The target was the mRNA interferase MazF from Burkholderiaceae, an RNA-cleaving toxin of a toxin-antitoxin system. Its binding site combined a stretch of loops and strands with a neighboring helix, and the binder was a 112-residue nanobody (VHH).

Target sequence: MKDGIPDAGDVVRLHVGPSRGNEQDGYRAVLVISDIVMNDITGRFTGLPITSKIRGWETEVPITSLKRPGVALVDQLRSWSHVHRELAFRGETVTKEELDAAKYAIRAFLQL

Starting nanobody: EVQLVESGGGLVQAGGSLRLSCVASGITIGDYLYAWYRQPPGNERDWVATIMRGLTFYADSVKGRFTVSRDNAKNTLYLQMNSLEPEDTATYYCWDGENDIWGQGTLVTVSS

Co-folded model of the target and the binder:
């Protein structure tokens, strides 16, 4: 992530929804897929949610190089704003091989 | 009771080889998601290698030297470690991604 702009391979955390009472609202880890140049131009980024709840589905891509192992969810590919939304970045990036596997899985999922 | 038990660790000279085994009991090693991690003395646990179906992924520090594999007939995961270096000294753990189960570890010490 450079100058606050997400880049492909970055893992960013999004605050998702308001909490009720003192319950911690969810931060969702997201693997950024879209390139930094386009993300800067659009004010958005496209990515895959990452979860530690592994179900064995064909739409899961291993993300195991981070501190916590998990999978990226290809079937939940989504765009988010990075200019109107607070992103947390903890210096985490996936390996090139993990990013390539995620891109390959997206292409297969979308039949591109 | 479901368990993963690592074995094959020990003392080896730099340049040597070891094969670690991770034997599952109470569950069957399937074809989904498994990984090896290691914890060097006084440091955090680091990712080493992942196997998912027919795909393998390796940390840059071990690429070309380590090979992850599985033998479903023996209900066992393997980590073949060649060209060992002192920096490979660590306790090695296997991880079953489907059940989110960790082994108890096996110590590898590489002397110069």
């Amino acid at each position: 992530m450079k100058d606050g702009i997400p880049d492909a391979g970055d893992v960013v955390r999004l605050h998702v929804g308001p909490s009720r009472g003192n319950e911690q609202d969810g931060y969702r880890a997201v693997l950024v897929i879209s390139d930094i140049v386009m993300n800067d131009i659009t004010g958005r980024f496209t990515g895959l949610p990452i979860t530690s709840k592994i179900r064995g589905w064909e739409t899961e891509v291993p993300i195991t190089s981070l501190k916590r192992p998990g999978v990226a969810l290809v079937d939940q590919l989504r765009s988010w704003s990075h200019v109107h939304r607070e992103l947390a970045f903890r210096g985490e990036t996936v390996t090139k091989e993990e990013l390539d596997a995620a891109k390959y899985a997206i292409r297969a999922f979308l039949q591109l | 009771e479901v368990q993963l038990v690592e074995s094959g660790g020990g003392l080896v000279q730099a340049g040597g080889s070891l094969r670690l085994s991770c034997v599952a009991s109470g569950i069957t090693i399937g074809d989904y998601l498994y990984a090896w991690y290691r914890q060097p003395p006084g440091n955090e646990r680091d990712w080493v290698a992942t196997i998912m179906r027919g795909l393998t992924f390796y940390a840059d520090s071990v690429k070309g030297r380590f090979t992850v594999s599985r033998d479903n007939a023996k209900n066992t995961l393997y980590l073949q470690m060649n060209s060992l270096e002192p920096e490979d000294t660590a306790t090695y753990y296997c991880w079953d991604g489907e059940n989110d189960i960790w082994g108890q570890g096996t110590l590898v010490t590489v002397s110069s």

On the target, I54, P62 and P69 offered nonpolar surface, T64 offered hydrogen bonds, and E58, E60, K67 and the helix residue E97 supplied charge. Residues were numbered sequentially along each chain, not by an antibody scheme. All structures and effects on binding were computed, not measured. Each variant added one nanobody mutation to the parent sequence, meaning the best design at that point.

The Y32->W variant, in CDR1, was predicted to bind far less strongly than the parent sequence. Y32 had rested against target I54 and G56 and hydrogen-bonded to E60, whereas the variant could not be placed reliably. Tryptophan is bulkier and lacks the hydroxyl, and either difference may have mattered.

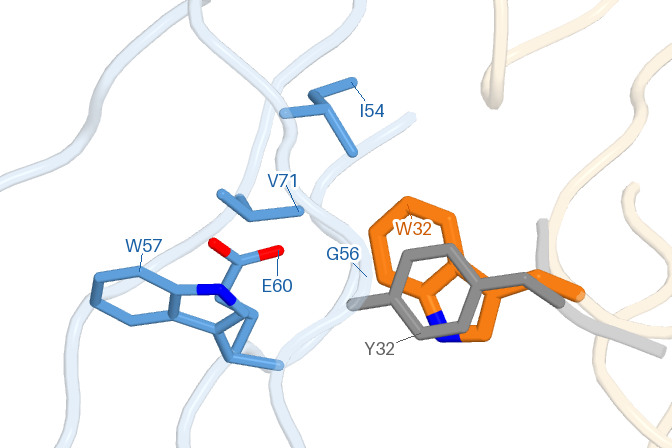
Y32->W near target I54, G56 and E60, with the old side chain gray, the new one orange and target residues blue. These views use one predicted model apiece and draw its polar contacts as dashes; only those that persist from model to model count as bonds in the text.

For L33->V, also in CDR1, the prediction came out far worse than for the parent sequence. L33 had lain against target P62, and no dependable binding mode emerged with valine. The shorter, beta-branched side chain probably could not reach the proline ring in the same way.

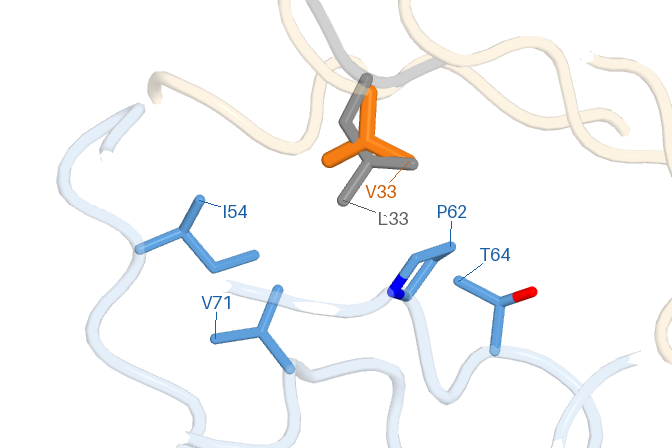
L33->V laid onto the earlier design's pose, with target I54, P62, T64 and V71.

Relative to the parent sequence, R53->W in CDR2 seemed to disfavor the modelled complex. Arginine had formed a salt bridge with target E58 and a hydrogen bond to the G56 backbone. Tryptophan only grazed G56, and nanobody Y37 lost its packing on target P69. This acidic loop apparently suited a flexible cation better than a large ring.

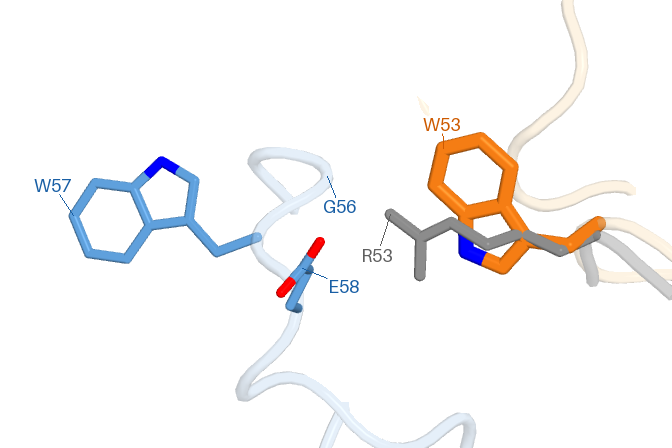
R53->W beside target G56, W57 and E58.

The binder bearing F57->Q in CDR2 was expected to stick to the target far worse than the parent sequence. Phenylalanine had packed against target P62 and E97, while glutamine merely brushed target E97 and E98. Nanobody W47 also came away from target T95. A slender polar side chain was presumably a poor substitute for the ring's broad face.

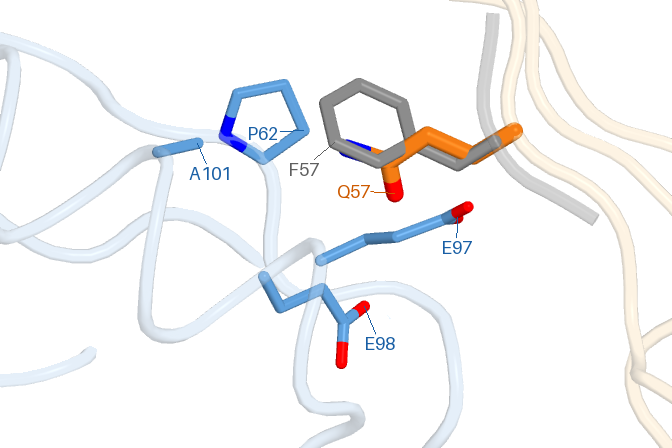
F57->Q with target P62, E97, E98 and A101.

The F57->D form performed far worse than the parent sequence in the calculations. The ring's packing on target P62 and E97 gave way to an uncertain complex. Aspartate removed nonpolar surface and may also have been repelled by target E97 and E98.

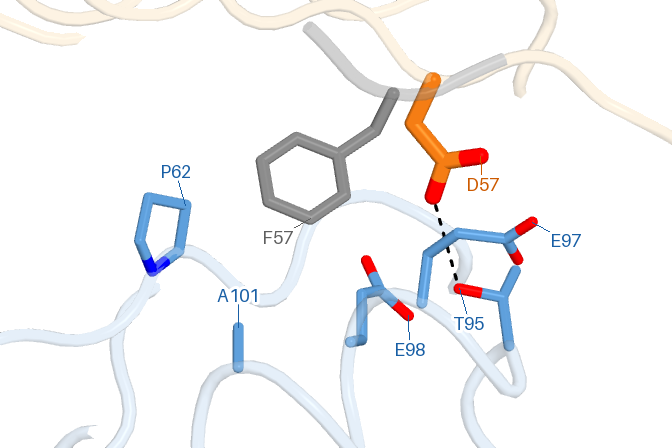
F57->D with target P62, T95, E97 and E98.

When L33->Q was assessed, its predicted binding was far weaker than that of the parent sequence. Leucine's contact with target P62 was not replaced by any trustworthy arrangement. Glutamine had the length that valine lacked, but its amide was probably ill suited to this nonpolar patch.

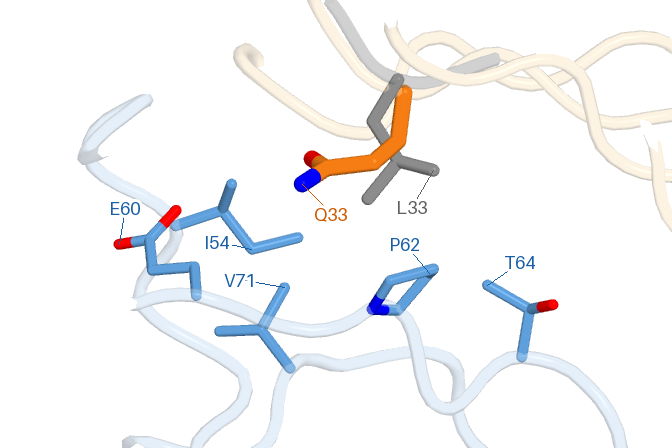
L33->Q laid onto the earlier design's pose, near target I54, E60 and P62.

With G30->N in CDR1, the computed result was better than for the parent sequence, and the mutation was carried forward. Neither glycine nor asparagine made a lasting contact with the target, so the contacts did not explain the gain. Replacing a flexible glycine might have helped to shape the loop holding nanobody Y32 and L33.

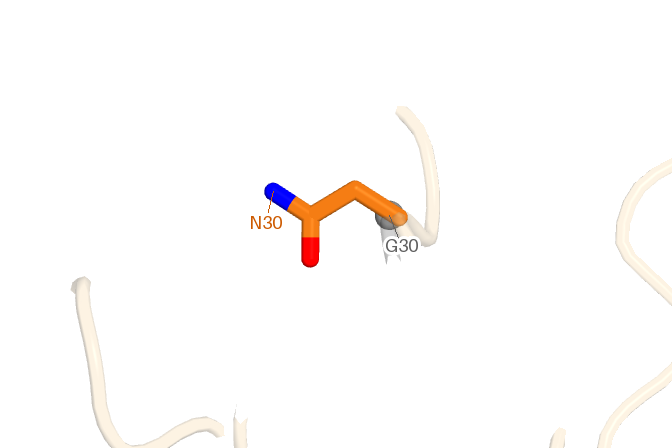
G30->N, with no target residue close enough to be drawn.

Compared with the parent sequence, now carrying N30, E98->D in the nanobody's CDR3 was predicted to disfavor complex formation. Glutamate had lightly touched target I54, R55 and G56, but aspartate skimmed only I54. The salt bridge from nanobody R53 to target E58 was also lost. Since the charge was unchanged, shorter reach was a plausible cause.

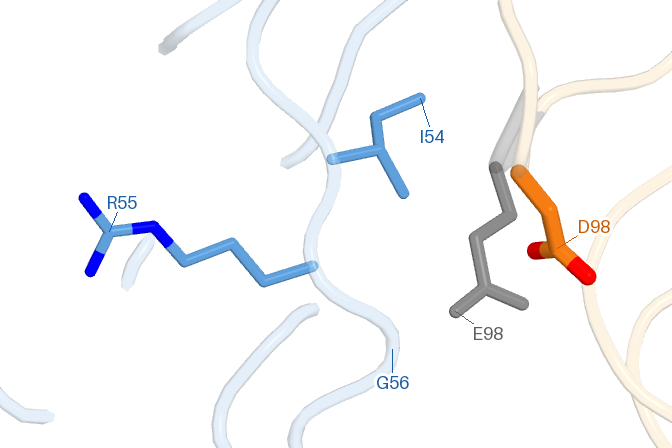
Nanobody E98->D beside target I54, R55 and G56.

The binder with T50->E in CDR2 was modelled as holding the target far less well than the parent sequence. T50 had hydrogen-bonded to target T64, and the variant found no convincing orientation. With nanobody Y37 and W47 also gathered around T64, there was probably little room for a longer, charged side chain.

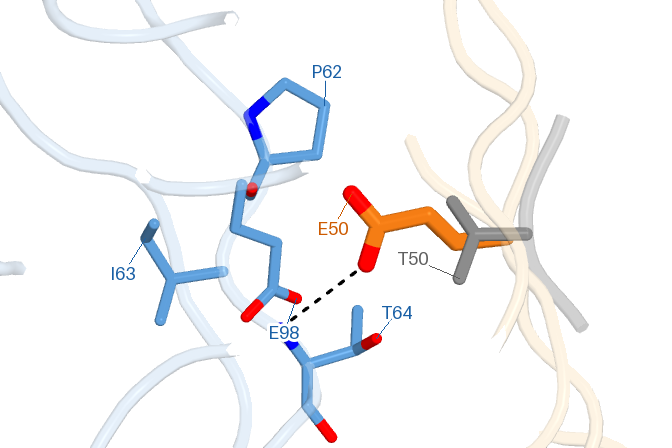
T50->E near target P62, I63 and T64.

Against the target, the M52->W form was predicted to outperform the parent sequence, and this CDR2 mutation was kept alongside N30. Methionine had packed against target P62 alone, whereas tryptophan covered both V61 and P62. Nanobody E98 gained packing on target R55, although nanobody F57 lost its hold on P62. Broader coverage of the nonpolar strand may have helped.

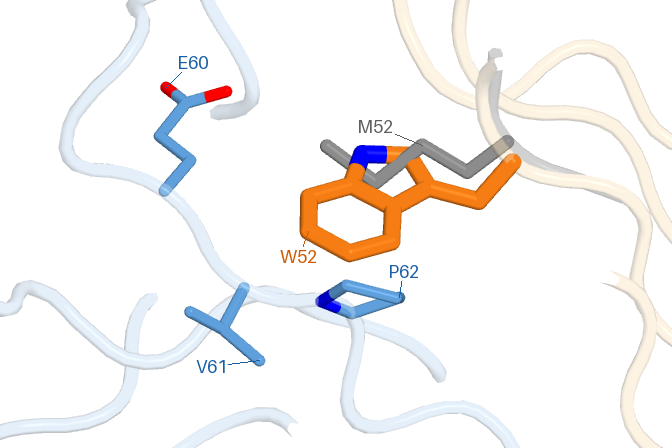
M52->W with target E60, V61 and P62.

The G97->I variant, in CDR3, was computed to bind far less strongly than the updated parent sequence. Glycine had scarcely reached target I54, and isoleucine packed against it. However, nanobody Y32 and W95 both lost their packing on I54, as did Y37 on target P69. The new side chain seemed to crowd out more useful aromatic contacts.

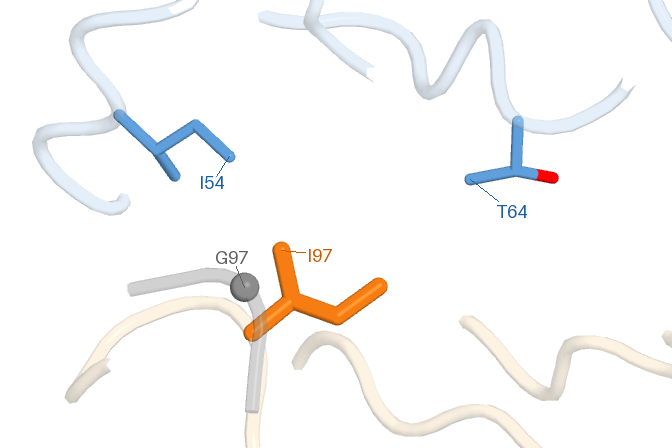
G97->I near target I54 and T64.

For L33->F, the modelled comparison with the parent sequence came out far worse. Leucine by then lay against both target I54 and P62, while phenylalanine left the complex poorly defined. Being nonpolar was evidently not enough, and the rigid ring was probably too wide for the space.

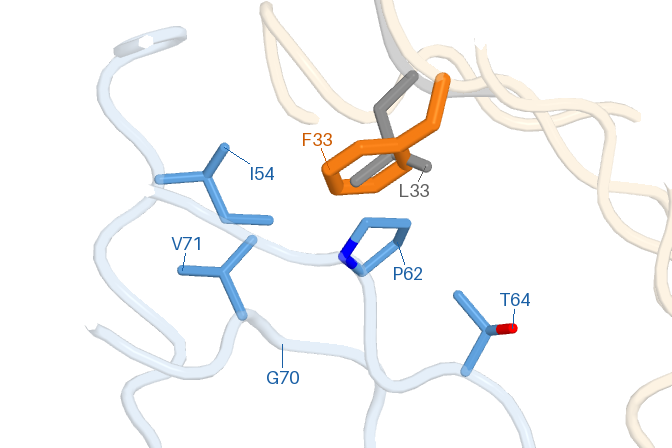
L33->F among target I54, P62, T64 and V71.

Relative to the parent sequence, W52->F seemed to leave predicted complex formation about unchanged, and W52 stayed. Phenylalanine kept the packing on target P62 but not on V61. Nanobody F57 regained P62, and nanobody E98 lost target R55. Methionine had shown much the same contacts, so the benefit at this position may have come from an aromatic ring more than from reaching V61.

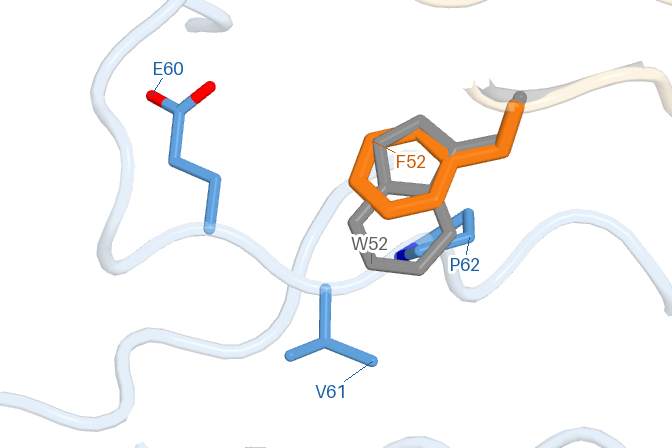
W52->F with target E60, V61 and P62.

The binder bearing L33->M was expected to stick less well than the parent sequence. Methionine met target I54 and P62 as leucine had, while nanobody F57 gained target P62 and nanobody E98 lost target R55. A flexible nonpolar chain could apparently adapt to this spot, though perhaps less snugly than leucine.

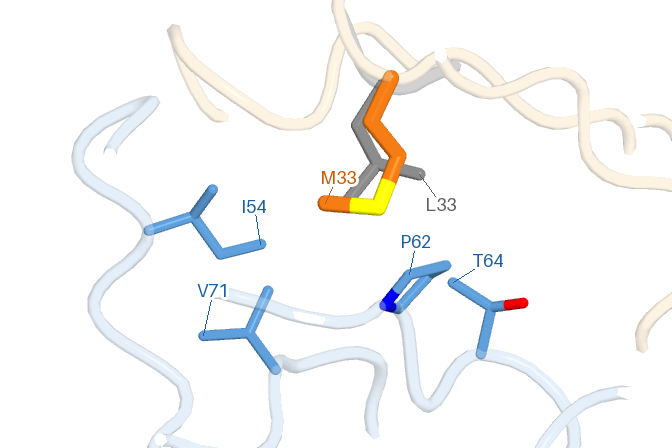
L33->M among target I54, P62, T64 and V71.

The F57->W form performed on a par with the parent sequence in the predictions and was not adopted. In this background, F57 only skirted target E97, E98 and A101. Tryptophan packed against these helix residues and P62, so the larger ring was accommodated, but its extra contact brought no computed advantage.

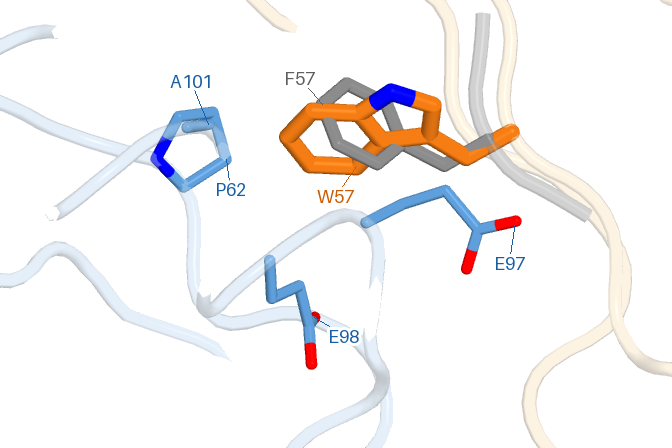
F57->W with target P62, E97, E98 and A101.

The G97->A variant was predicted to bind about as strongly as the parent sequence, which was retained. Alanine turned a glancing contact with target I54 into packing, while nanobody Y32 lost I54 and nanobody W95 lost target T64. The gains and losses from a methyl group may have roughly cancelled.

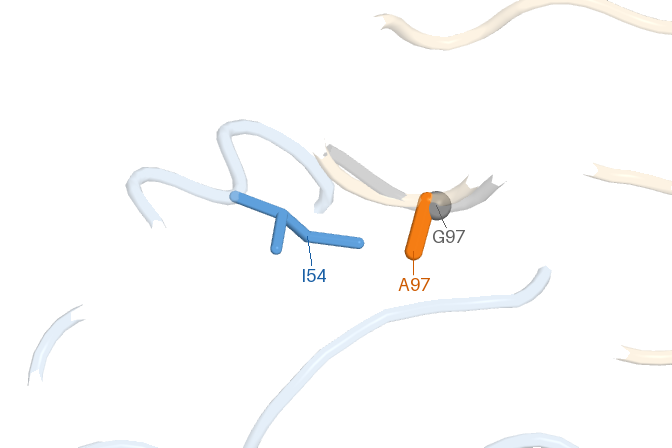
G97->A beside target I54.

With G97->N, the computed outcome was far worse than for the parent sequence. Glycine had sat at the edge of target I54, and asparagine gave no reliable complex. Its amide was probably too bulky, and perhaps too polar, for a spot where nanobody Y32 and W95 already converged.

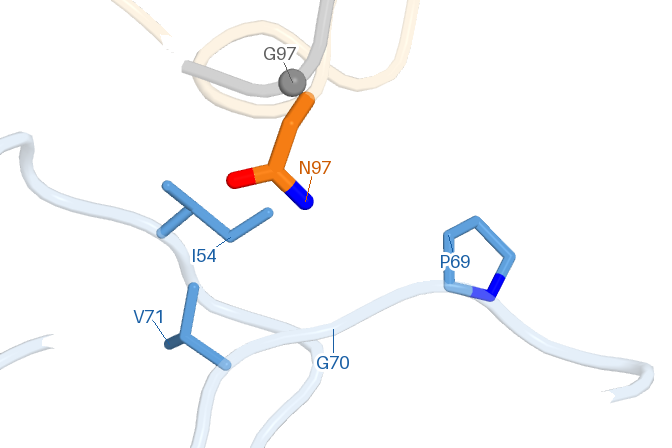
G97->N laid onto the earlier design's pose, near target I54, P69 and V71.

Set against the parent sequence, R53->K appeared to leave modelled binding essentially unaffected, and arginine was kept. By this stage R53 made only faint contact with target G56, W57 and E58. Lysine formed a salt bridge with E58, and nanobody F57 returned to target P62. Either cation seemed acceptable beside this loop.

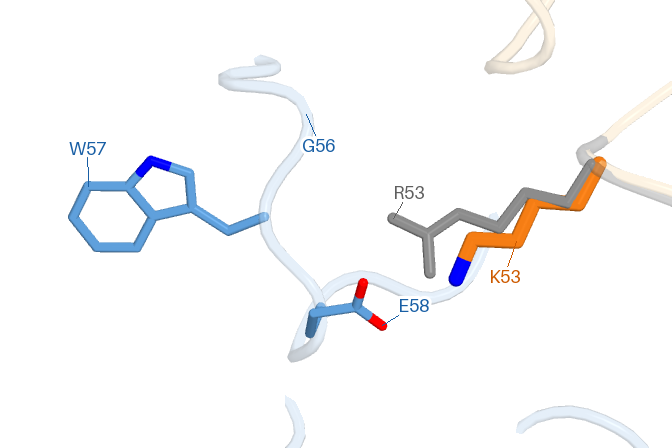
R53->K beside target G56, W57 and E58.

The binder carrying G97->F was predicted to hold the target far more weakly than the parent sequence. Where glycine had just grazed target I54, phenylalanine yielded no credible placement. Together with the isoleucine and asparagine results, this suggested room for little more than a methyl group.

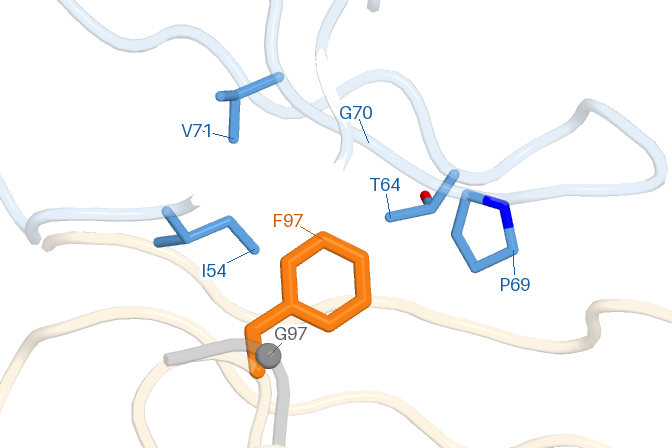
G97->F near target I54, T64, P69 and V71.

The best design overall combined G30->N and M52->W. It was predicted to bind far better than the starting nanobody, and its interface was modelled with confidence.

Final sequence: EVQLVESGGGLVQAGGSLRLSCVASGITINDYLYAWYRQPPGNERDWVATIWRGLTFYADSVKGRFTVSRDNAKNTLYLQMNSLEPEDTATYYCWDGENDIWGQGTLVTVSS

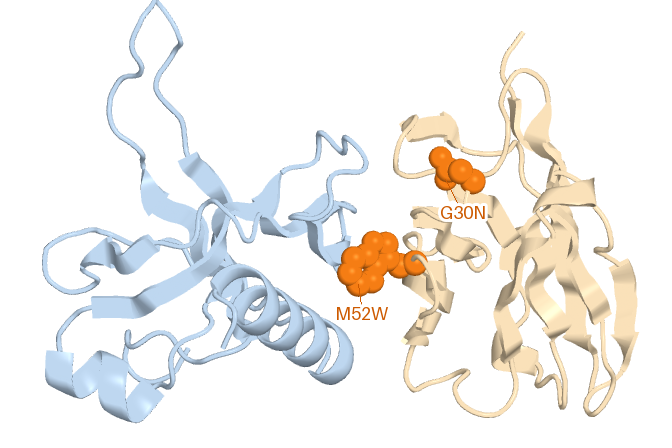
The final complex, with the target pale blue, the binder pale orange and side chains that differ from the start as orange spheres.

The predictions favored a binder that covered target I54, P62 and P69 with closely fitting nonpolar and aromatic side chains. Nanobody Y32, L33 and W95 shared I54, L33 and W52 met P62, and Y37, W95 and W102 lay against P69. Hydrogen bonds ran from nanobody Y32 to target E60 and from nanobody Y37, W47 and T50 to target T64, while framework E44 and K63 formed salt bridges with target K67 and E97. W95 and the framework positions were never mutated, so their roles rested on modelled contacts alone.

Among the nanobody residues compared, the predictions preferred asparagine at 30, tyrosine at 32, leucine at 33, threonine at 50 and glutamate at 98. They also favored aromatic rings at 52 and 57, a positive charge at 53, and glycine or alanine at 97. They disfavored tryptophan at 32 or 53, a change of shape or polarity at 33, a long acidic side chain at 50, polar or acidic replacements at 57, and bulk at 97, where a new contact could cost several existing ones.